User: The target is a FAS1-like dehydratase domain-containing protein from Bacillaceae: MTQLLEGRRSEVVDITVTEQMVRDYLEVIGADMEQLHIPVTMPFIFWHKLETPWLHNAGTLVHGEQAFMTHVPLSIGSTYQCHVEVKRARTKGSMQFLEHVLEVKDGDQLMCESISTIIVIGGGSK

The starting nanobody is: QVQLVESVGGLVQPGDSLRLSCAASGPLFFIPLMAWFRQVPGKEREFVSHISFDGETNYADSVEGRFTISRDSAKRTVYLQMNTLAPEDTAAYYCAAQYFSQRSYEDFSYYQSWGQGTLVTVSS

A model of the two together, with the target as the first chain:
Amino acid sequence: MTQLLEGRRSEVVDITVTEQMVRDYLEVIGADMEQLHIPVTMPFIFWHKLETPWLHNAGTLVHGEQAFMTHVPLSIGSTYQCHVEVKRARTKGSMQFLEHVLEVKDGDQLMCESISTIIVIGGGSK
Amino acid sequence: QVQLVESVGGLVQPGDSLRLSCAASGPLFFIPLMAWFRQVPGKEREFVSHISFDGETNYADSVEGRFTISRDSAKRTVYLQMNTLAPEDTAAYYCAAQYFSQRSYEDFSYYQSWGQGTLVTVSS
């Protein structure tokens, strides 16, 4: 029976956006480092601090579409509550299309979102 | 999708040093955790070392103090400096990458991309 993954979510983790974290990210994307800023794409790397066990041993994973939404810009030095959730899941043949939304929050304020479609090929069980 | 290309390994003598490299490519918006595993025929793949997006490193007990993992400033090439090599270090060495969670670095089942492996032989 194929496991329904829609609604799966990580624990909420507090993530502090440090100056070093920003410097490291800017270096990787080749951006100007003279005046530090948080690129709109940076929230994706907060996933590194989260656990998404439903992707563990899930089969072949392909990173599909990626989008970012910024509602309120992040600040260097600030701490945010972050988690990722599978907002939509659909199955087509042997593939599962899982829309993951990583939310970055300050209390009740949604700051930004990283929206990742992960395609799982050949995974699952009866 | 991260693609991994490993350097050529080699045949060396006990006590020699060897440096492996692994070049990774992928979307510009993430920094993968990069790791080295090794495998001796008839055994499971064994964790050797990793470097996370934020520069954290860890080593298997069997290599700590002798091996050093590092990466270039662009975070796209990872290196494994292997010093004081011994016959028991003979194995196929694999580069691997995690894109998402980076908290289960010793568990090979969490890695999404793998190199084809490179043979390191330390004569006995």

Where do they meet?

Expert: The nanobody's CDR loops cover target helices bearing Tyr25, Val28, Phe44, Trp47 and His48, strands bearing Leu61, His63, Phe68 and Ile118, and loop residues Glu51 and His56. Numbering is sequential along each chain, not by an antibody scheme. All structures and binding outcomes here are computational estimates, and none has been measured. Each mutant is compared with the baseline, the best design so far.

User: What do Phe29Ser and Phe53Gln do to the nanobody?

Expert: Phe29, in CDR1, lies against target Thr41, Phe44, His63, Gln66 and Phe68, and its backbone hydrogen-bonds to Tyr25. Phe53, in CDR2, rests on target Ile45 and His48. Predicted affinity is much lower, and no reliable pose emerges. Polar replacements probably cannot cover these largely nonpolar patches.

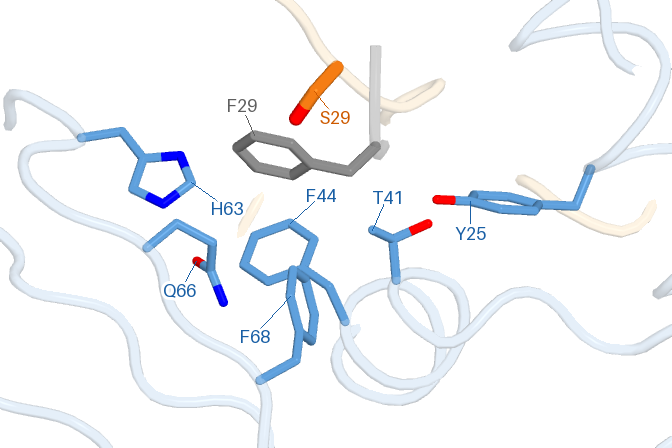
Phe29Ser near Tyr25, Phe44, His63 and Phe68, with the old side chain gray, the new one orange and target residues blue. Throughout, dashed lines are the polar contacts of just the one model drawn; the text counts only contacts that most of the models share.

User: What about Phe29Ser with Phe30Asn?

Expert: Phe30 joins Phe29 against target Phe44. The pair is predicted to weaken binding, again with an uncertain pose. Losing aromatic packing is the likely cause, though neither substitution is tested alone.

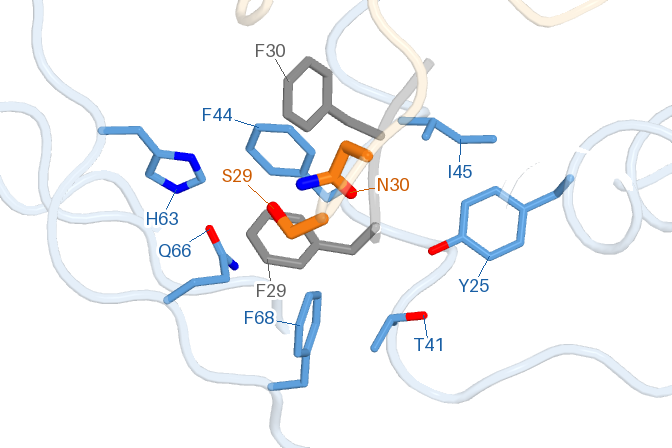
Phe29Ser and Phe30Asn near target Phe44, His63 and Phe68.

User: And Ile31Tyr with Ser101Gly?

Expert: Ile31 touches target Val28 and hydrogen-bonds through its backbone to His48. Ser101, in CDR3, bonds to the target's Leu50 backbone. Predicted affinity is higher, making this the baseline. Tyr31 keeps both contacts and adds Asp24, Tyr25 and Ile45, while Gly101 makes little contact. Binder Arg71 gains a salt bridge to Asp24, and Arg103 loses one to Glu51. The ring's broader coverage plausibly helps, but glycine may contribute.

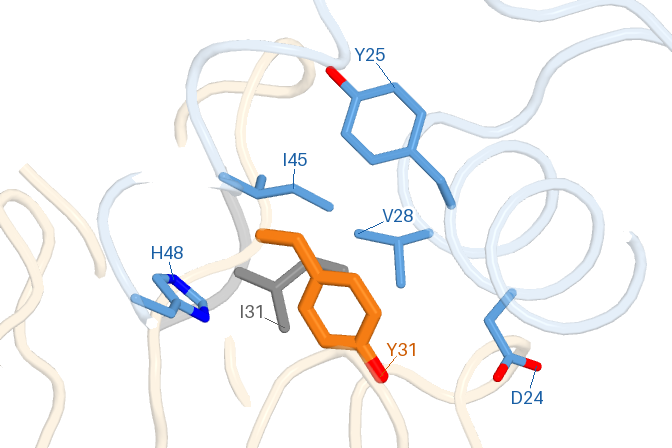
Ile31Tyr near target Asp24, Tyr25, Val28, Ile45 and His48.

User: How do Pro32Ala and Arg103Ser fare?

Expert: Pro32 grazes target His48. Arg103 now forms a salt bridge with target Glu11 and a backbone hydrogen bond to Glu51. The mutant is predicted to weaken binding greatly. Ala32 still grazes His48, but Ser103 loses both bonds, so the missing positive charge is a likely factor.

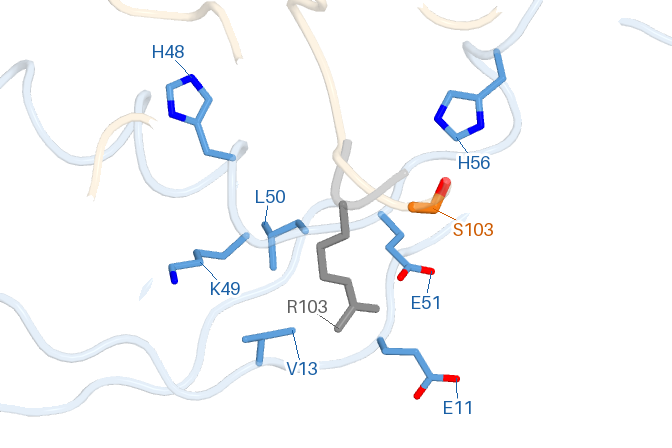
Arg103Ser near target Glu11 and Glu51.

User: What happens with Arg103Asn and Tyr110Gln?

Expert: Arg103 holds those two glutamates, and Tyr110, also in CDR3, leans on target His56. Predicted affinity is lower. Gln110 keeps that contact and adds a hydrogen bond, whereas Asn103 only brushes His48, again suggesting that this acidic patch suits arginine.

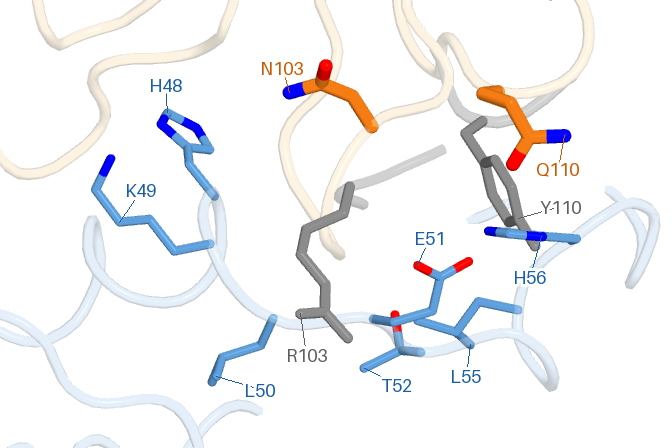
Arg103Asn and Tyr110Gln near target His48, Glu51 and His56.

User: And Tyr31Leu with Phe100Val?

Expert: Tyr31 spans target Asp24, Tyr25, Val28 and Ile45, while Phe100, in CDR3, contacts Phe44, Trp47, Leu55, His63 and Ile118. Together they are predicted to weaken binding. Leu31 loses Asp24 and the backbone bond to His48, and Val100 reaches only Trp47. Thinner packing at either position could be responsible.

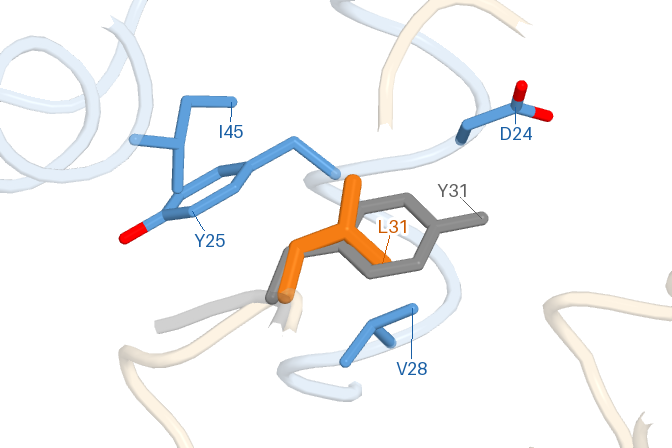
Tyr31Leu near target Asp24, Tyr25, Val28 and Ile45.

User: What about Leu28Ile and Tyr110Arg?

Expert: Leu28, in CDR1, touches target Ile29, and Tyr110 rests on His56. These substitutions are predicted to strengthen binding, and both are carried forward. Ile28 moves to target Val28. Arg110 lies against Leu61 and hydrogen-bonds to the backbones of Leu55, Ala58 and Gly59. Arginine's reach and multiple donors probably suit this loop, although its effect isn't isolated.

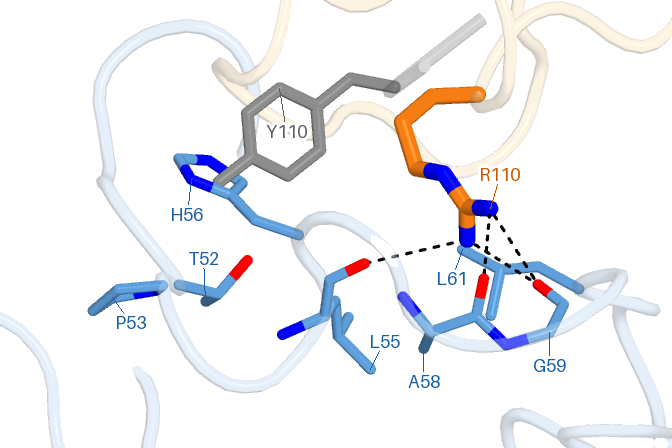
Tyr110Arg near target Leu55, Ala58, Gly59 and Leu61.

User: How do Tyr99Pro and Phe100Tyr compare?

Expert: Tyr99 hardly reaches target Phe44, and Phe100 now sits against Leu61, Val62, His63 and Ile118. Predicted affinity is lower. Pro99 stays peripheral, yet Tyr100 gains Phe44, Trp47, Leu55 and a hydrogen bond to His63. Those contacts don't explain the result, but proline may distort CDR3.

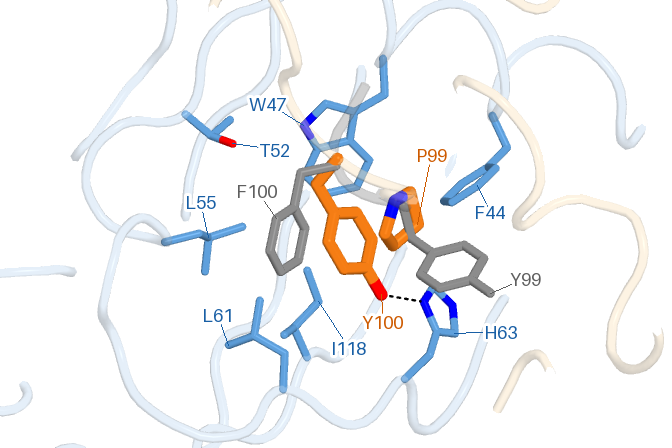
Tyr99Pro and Phe100Tyr near target Phe44, Trp47 and His63, with the old binder laid onto the new pose.

User: What does Leu33Pro do?

Expert: Leu33, in CDR1, rests against target His48. Predicted affinity is higher, so proline joins the baseline. Pro33 touches the same histidine, while binder Phe29 regains Phe44 and other contacts rearrange. Since proline restricts the backbone, it may hold CDR1 in a favorable shape.

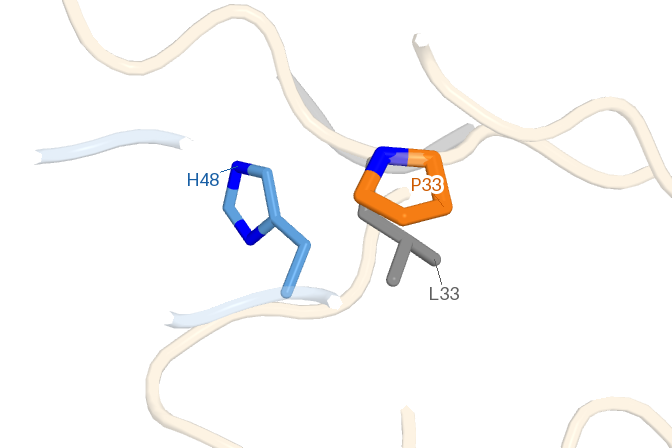
Leu33Pro beside target His48.

User: And Arg110Ile?

Expert: In this baseline, Arg110 both lies against target His56 and hydrogen-bonds to it. The substitution is predicted to weaken binding sharply. Ile110 still touches His56, but its side chain cannot hydrogen-bond, and binder Phe30 and Phe100 lose backbone bonds too. Nonpolar contact alone seems a poor replacement for arginine.

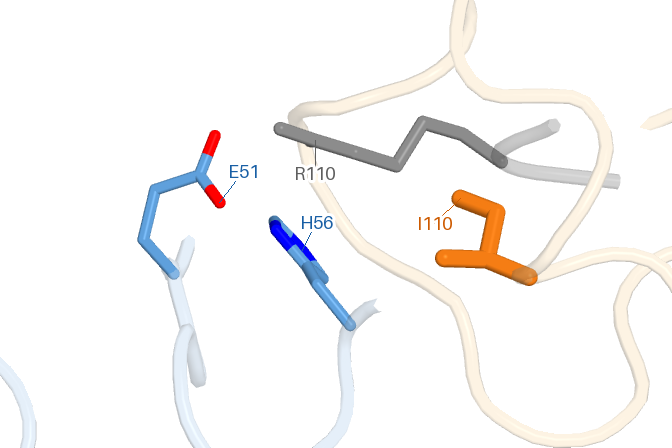
Arg110Ile near target Glu51 and His56.

User: What about Tyr99Phe?

Expert: Tyr99 has no consistent contact with the target. Predicted affinity is lower. Phe99 has none either, but binder Gly101 loses its backbone bond to target His56, so the hydroxyl may support the loop indirectly.

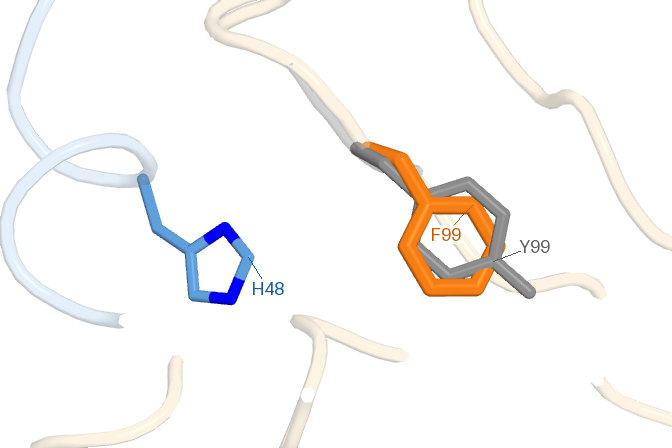
Tyr99Phe near target His48.

User: What happens with Ile28Tyr and Arg110Lys?

Expert: Ile28 now touches target Ile29, and Arg110 bonds to His56. Predicted affinity is far lower. Both replacements keep their packing partners, but Lys110 lacks the hydrogen bond. Positive charge alone may be insufficient there, or the bulkier Tyr28 may disturb CDR1, where Phe29 loses target Phe68.

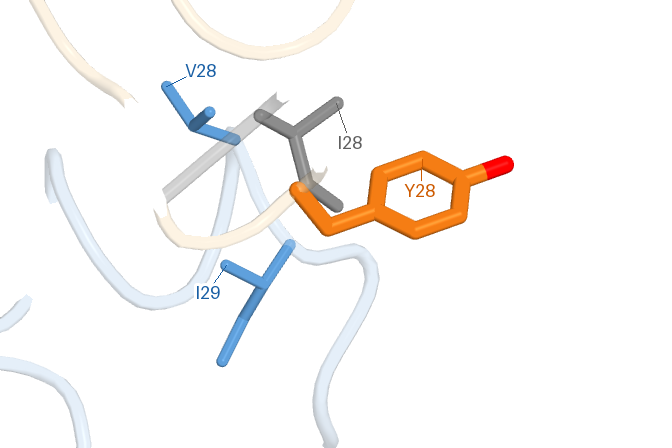
Ile28Tyr near target Val28 and Ile29.

User: And Phe30Leu with Ser109Tyr?

Expert: Phe30 contacts target Phe44 and His63, with a backbone bond to His48, while Ser109 skims Asn57. This mutant is predicted to weaken binding. Tyr109 settles against Asn57, but Leu30 loses His63, perhaps because it lacks the ring's reach.

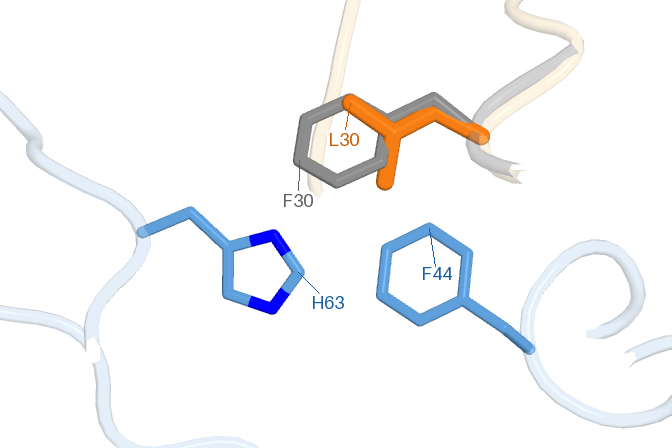
Phe30Leu near target Phe44 and His63.

User: How do Phe100Leu and Ser109Gly fare?

Expert: Phe100 now sits among target Phe44, Trp47, Leu61, His63 and Ile118, with a backbone bond to Thr52. Ser109 skims Asn57. Predicted affinity is much lower. Leu100 loses Leu61, His63 and the Thr52 bond, and Gly109 remains marginal. Leucine may fit this pose poorly, or glycine may loosen the loop.

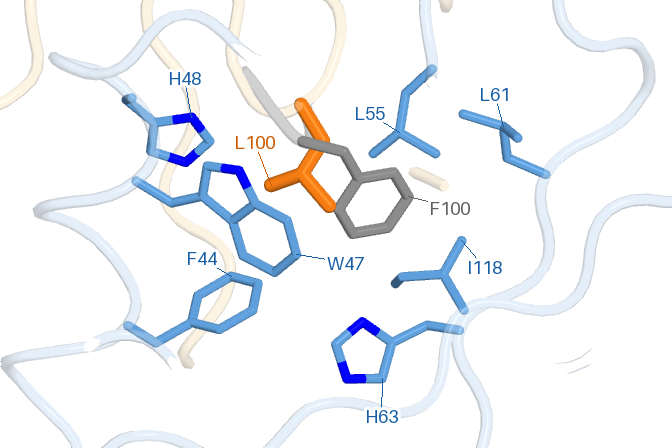
Phe100Leu near target Phe44, Trp47, Leu61, His63 and Ile118.

User: What about Tyr31Phe and Pro33Asn?

Expert: Tyr31 covers its helical patch around target Tyr25, and Pro33 rests on His48. The pair is predicted to weaken binding substantially. Phe31 retains only Val28, while Asn33 hydrogen-bonds to the His48 backbone. Losing the hydroxyl, the proline's rigidity or both probably unsettles CDR1.

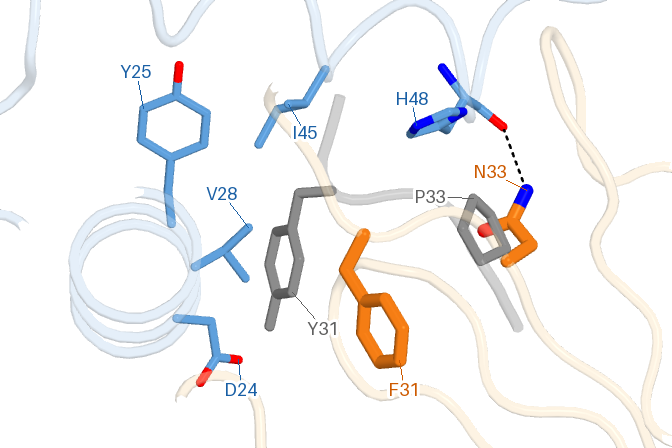
Tyr31Phe and Pro33Asn near target Tyr25, Val28 and His48.

User: And Pro32Ala with Phe100Gly?

Expert: Pro32 grazes target His48, and Phe100 occupies the pocket around Trp47 and Ile118. Predicted affinity is about unchanged, and the baseline stays. The pose shifts: Gly100 makes backbone bonds to target Thr52 and His56, Ala32 presses on His48, and binder Phe30 reaches Asp24 and Tyr25. This rearrangement may offset the missing ring.

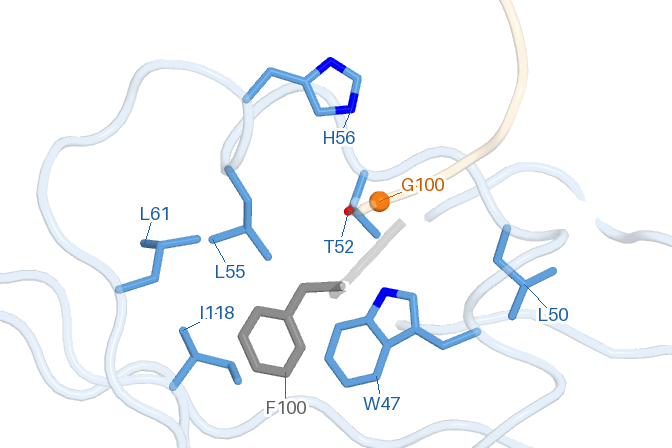
Phe100Gly near target Trp47, Thr52, His56 and Ile118.

User: What do Tyr31Ile and Phe100Pro do?

Expert: Tyr31 spans target Asp24, Tyr25, Val28 and Ile45, while Phe100 fills its pocket and bonds to Thr52. Predicted affinity is lower. Ile31 loses Asp24 and Ile45. Pro100 touches only Phe44, Trp47 and His48, and has no backbone NH to donate. Reduced packing and the lost Thr52 bond may both matter.

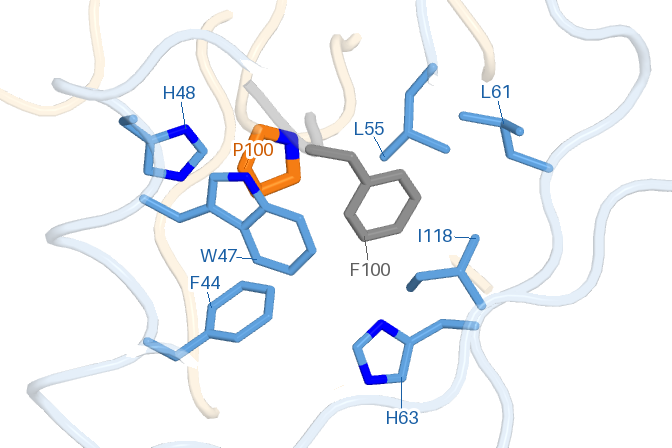
Phe100Pro near target Phe44, Trp47, His48 and Ile118.

User: Which design is best overall?

Expert: The baseline carrying Leu28Ile, Ile31Tyr, Leu33Pro, Ser101Gly and Tyr110Arg has a confidently modelled interface and far higher predicted affinity than the start: QVQLVESVGGLVQPGDSLRLSCAASGPIFFYPPMAWFRQVPGKEREFVSHISFDGETNYADSVEGRFTISRDSAKRTVYLQMNTLAPEDTAAYYCAAQYFGQRSYEDFSRYQSWGQGTLVTVSS

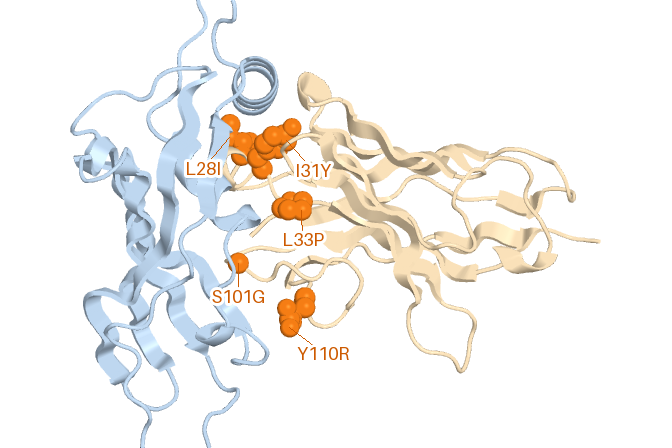
The final complex, with the target pale blue, the binder pale orange and side chains differing from the start as orange spheres.

User: What does this target want from a binder?

Expert: The predictions favor an aromatic core: binder Phe29 and Phe30 against target Phe44 and His63, Tyr31 across the Asp24 and Tyr25 helix, and Phe53 on Ile45 and His48. Phe100 suits the pocket around Trp47, though a glycine mutant matches it in a shifted pose. Binder Pro33 and Tyr99 appear to support loop shape. At the rim, the predictions favor binder Asp54 paired with target Lys49, Arg103 near Glu51, and Arg110 bonding to His56.

They argue against polar replacements for the core phenylalanines, aliphatic residues at 31 or 100, and replacing either arginine. The clearest evidence concerns positions 33, 99 and 110, since the other preferences rest on paired substitutions or modelled contacts.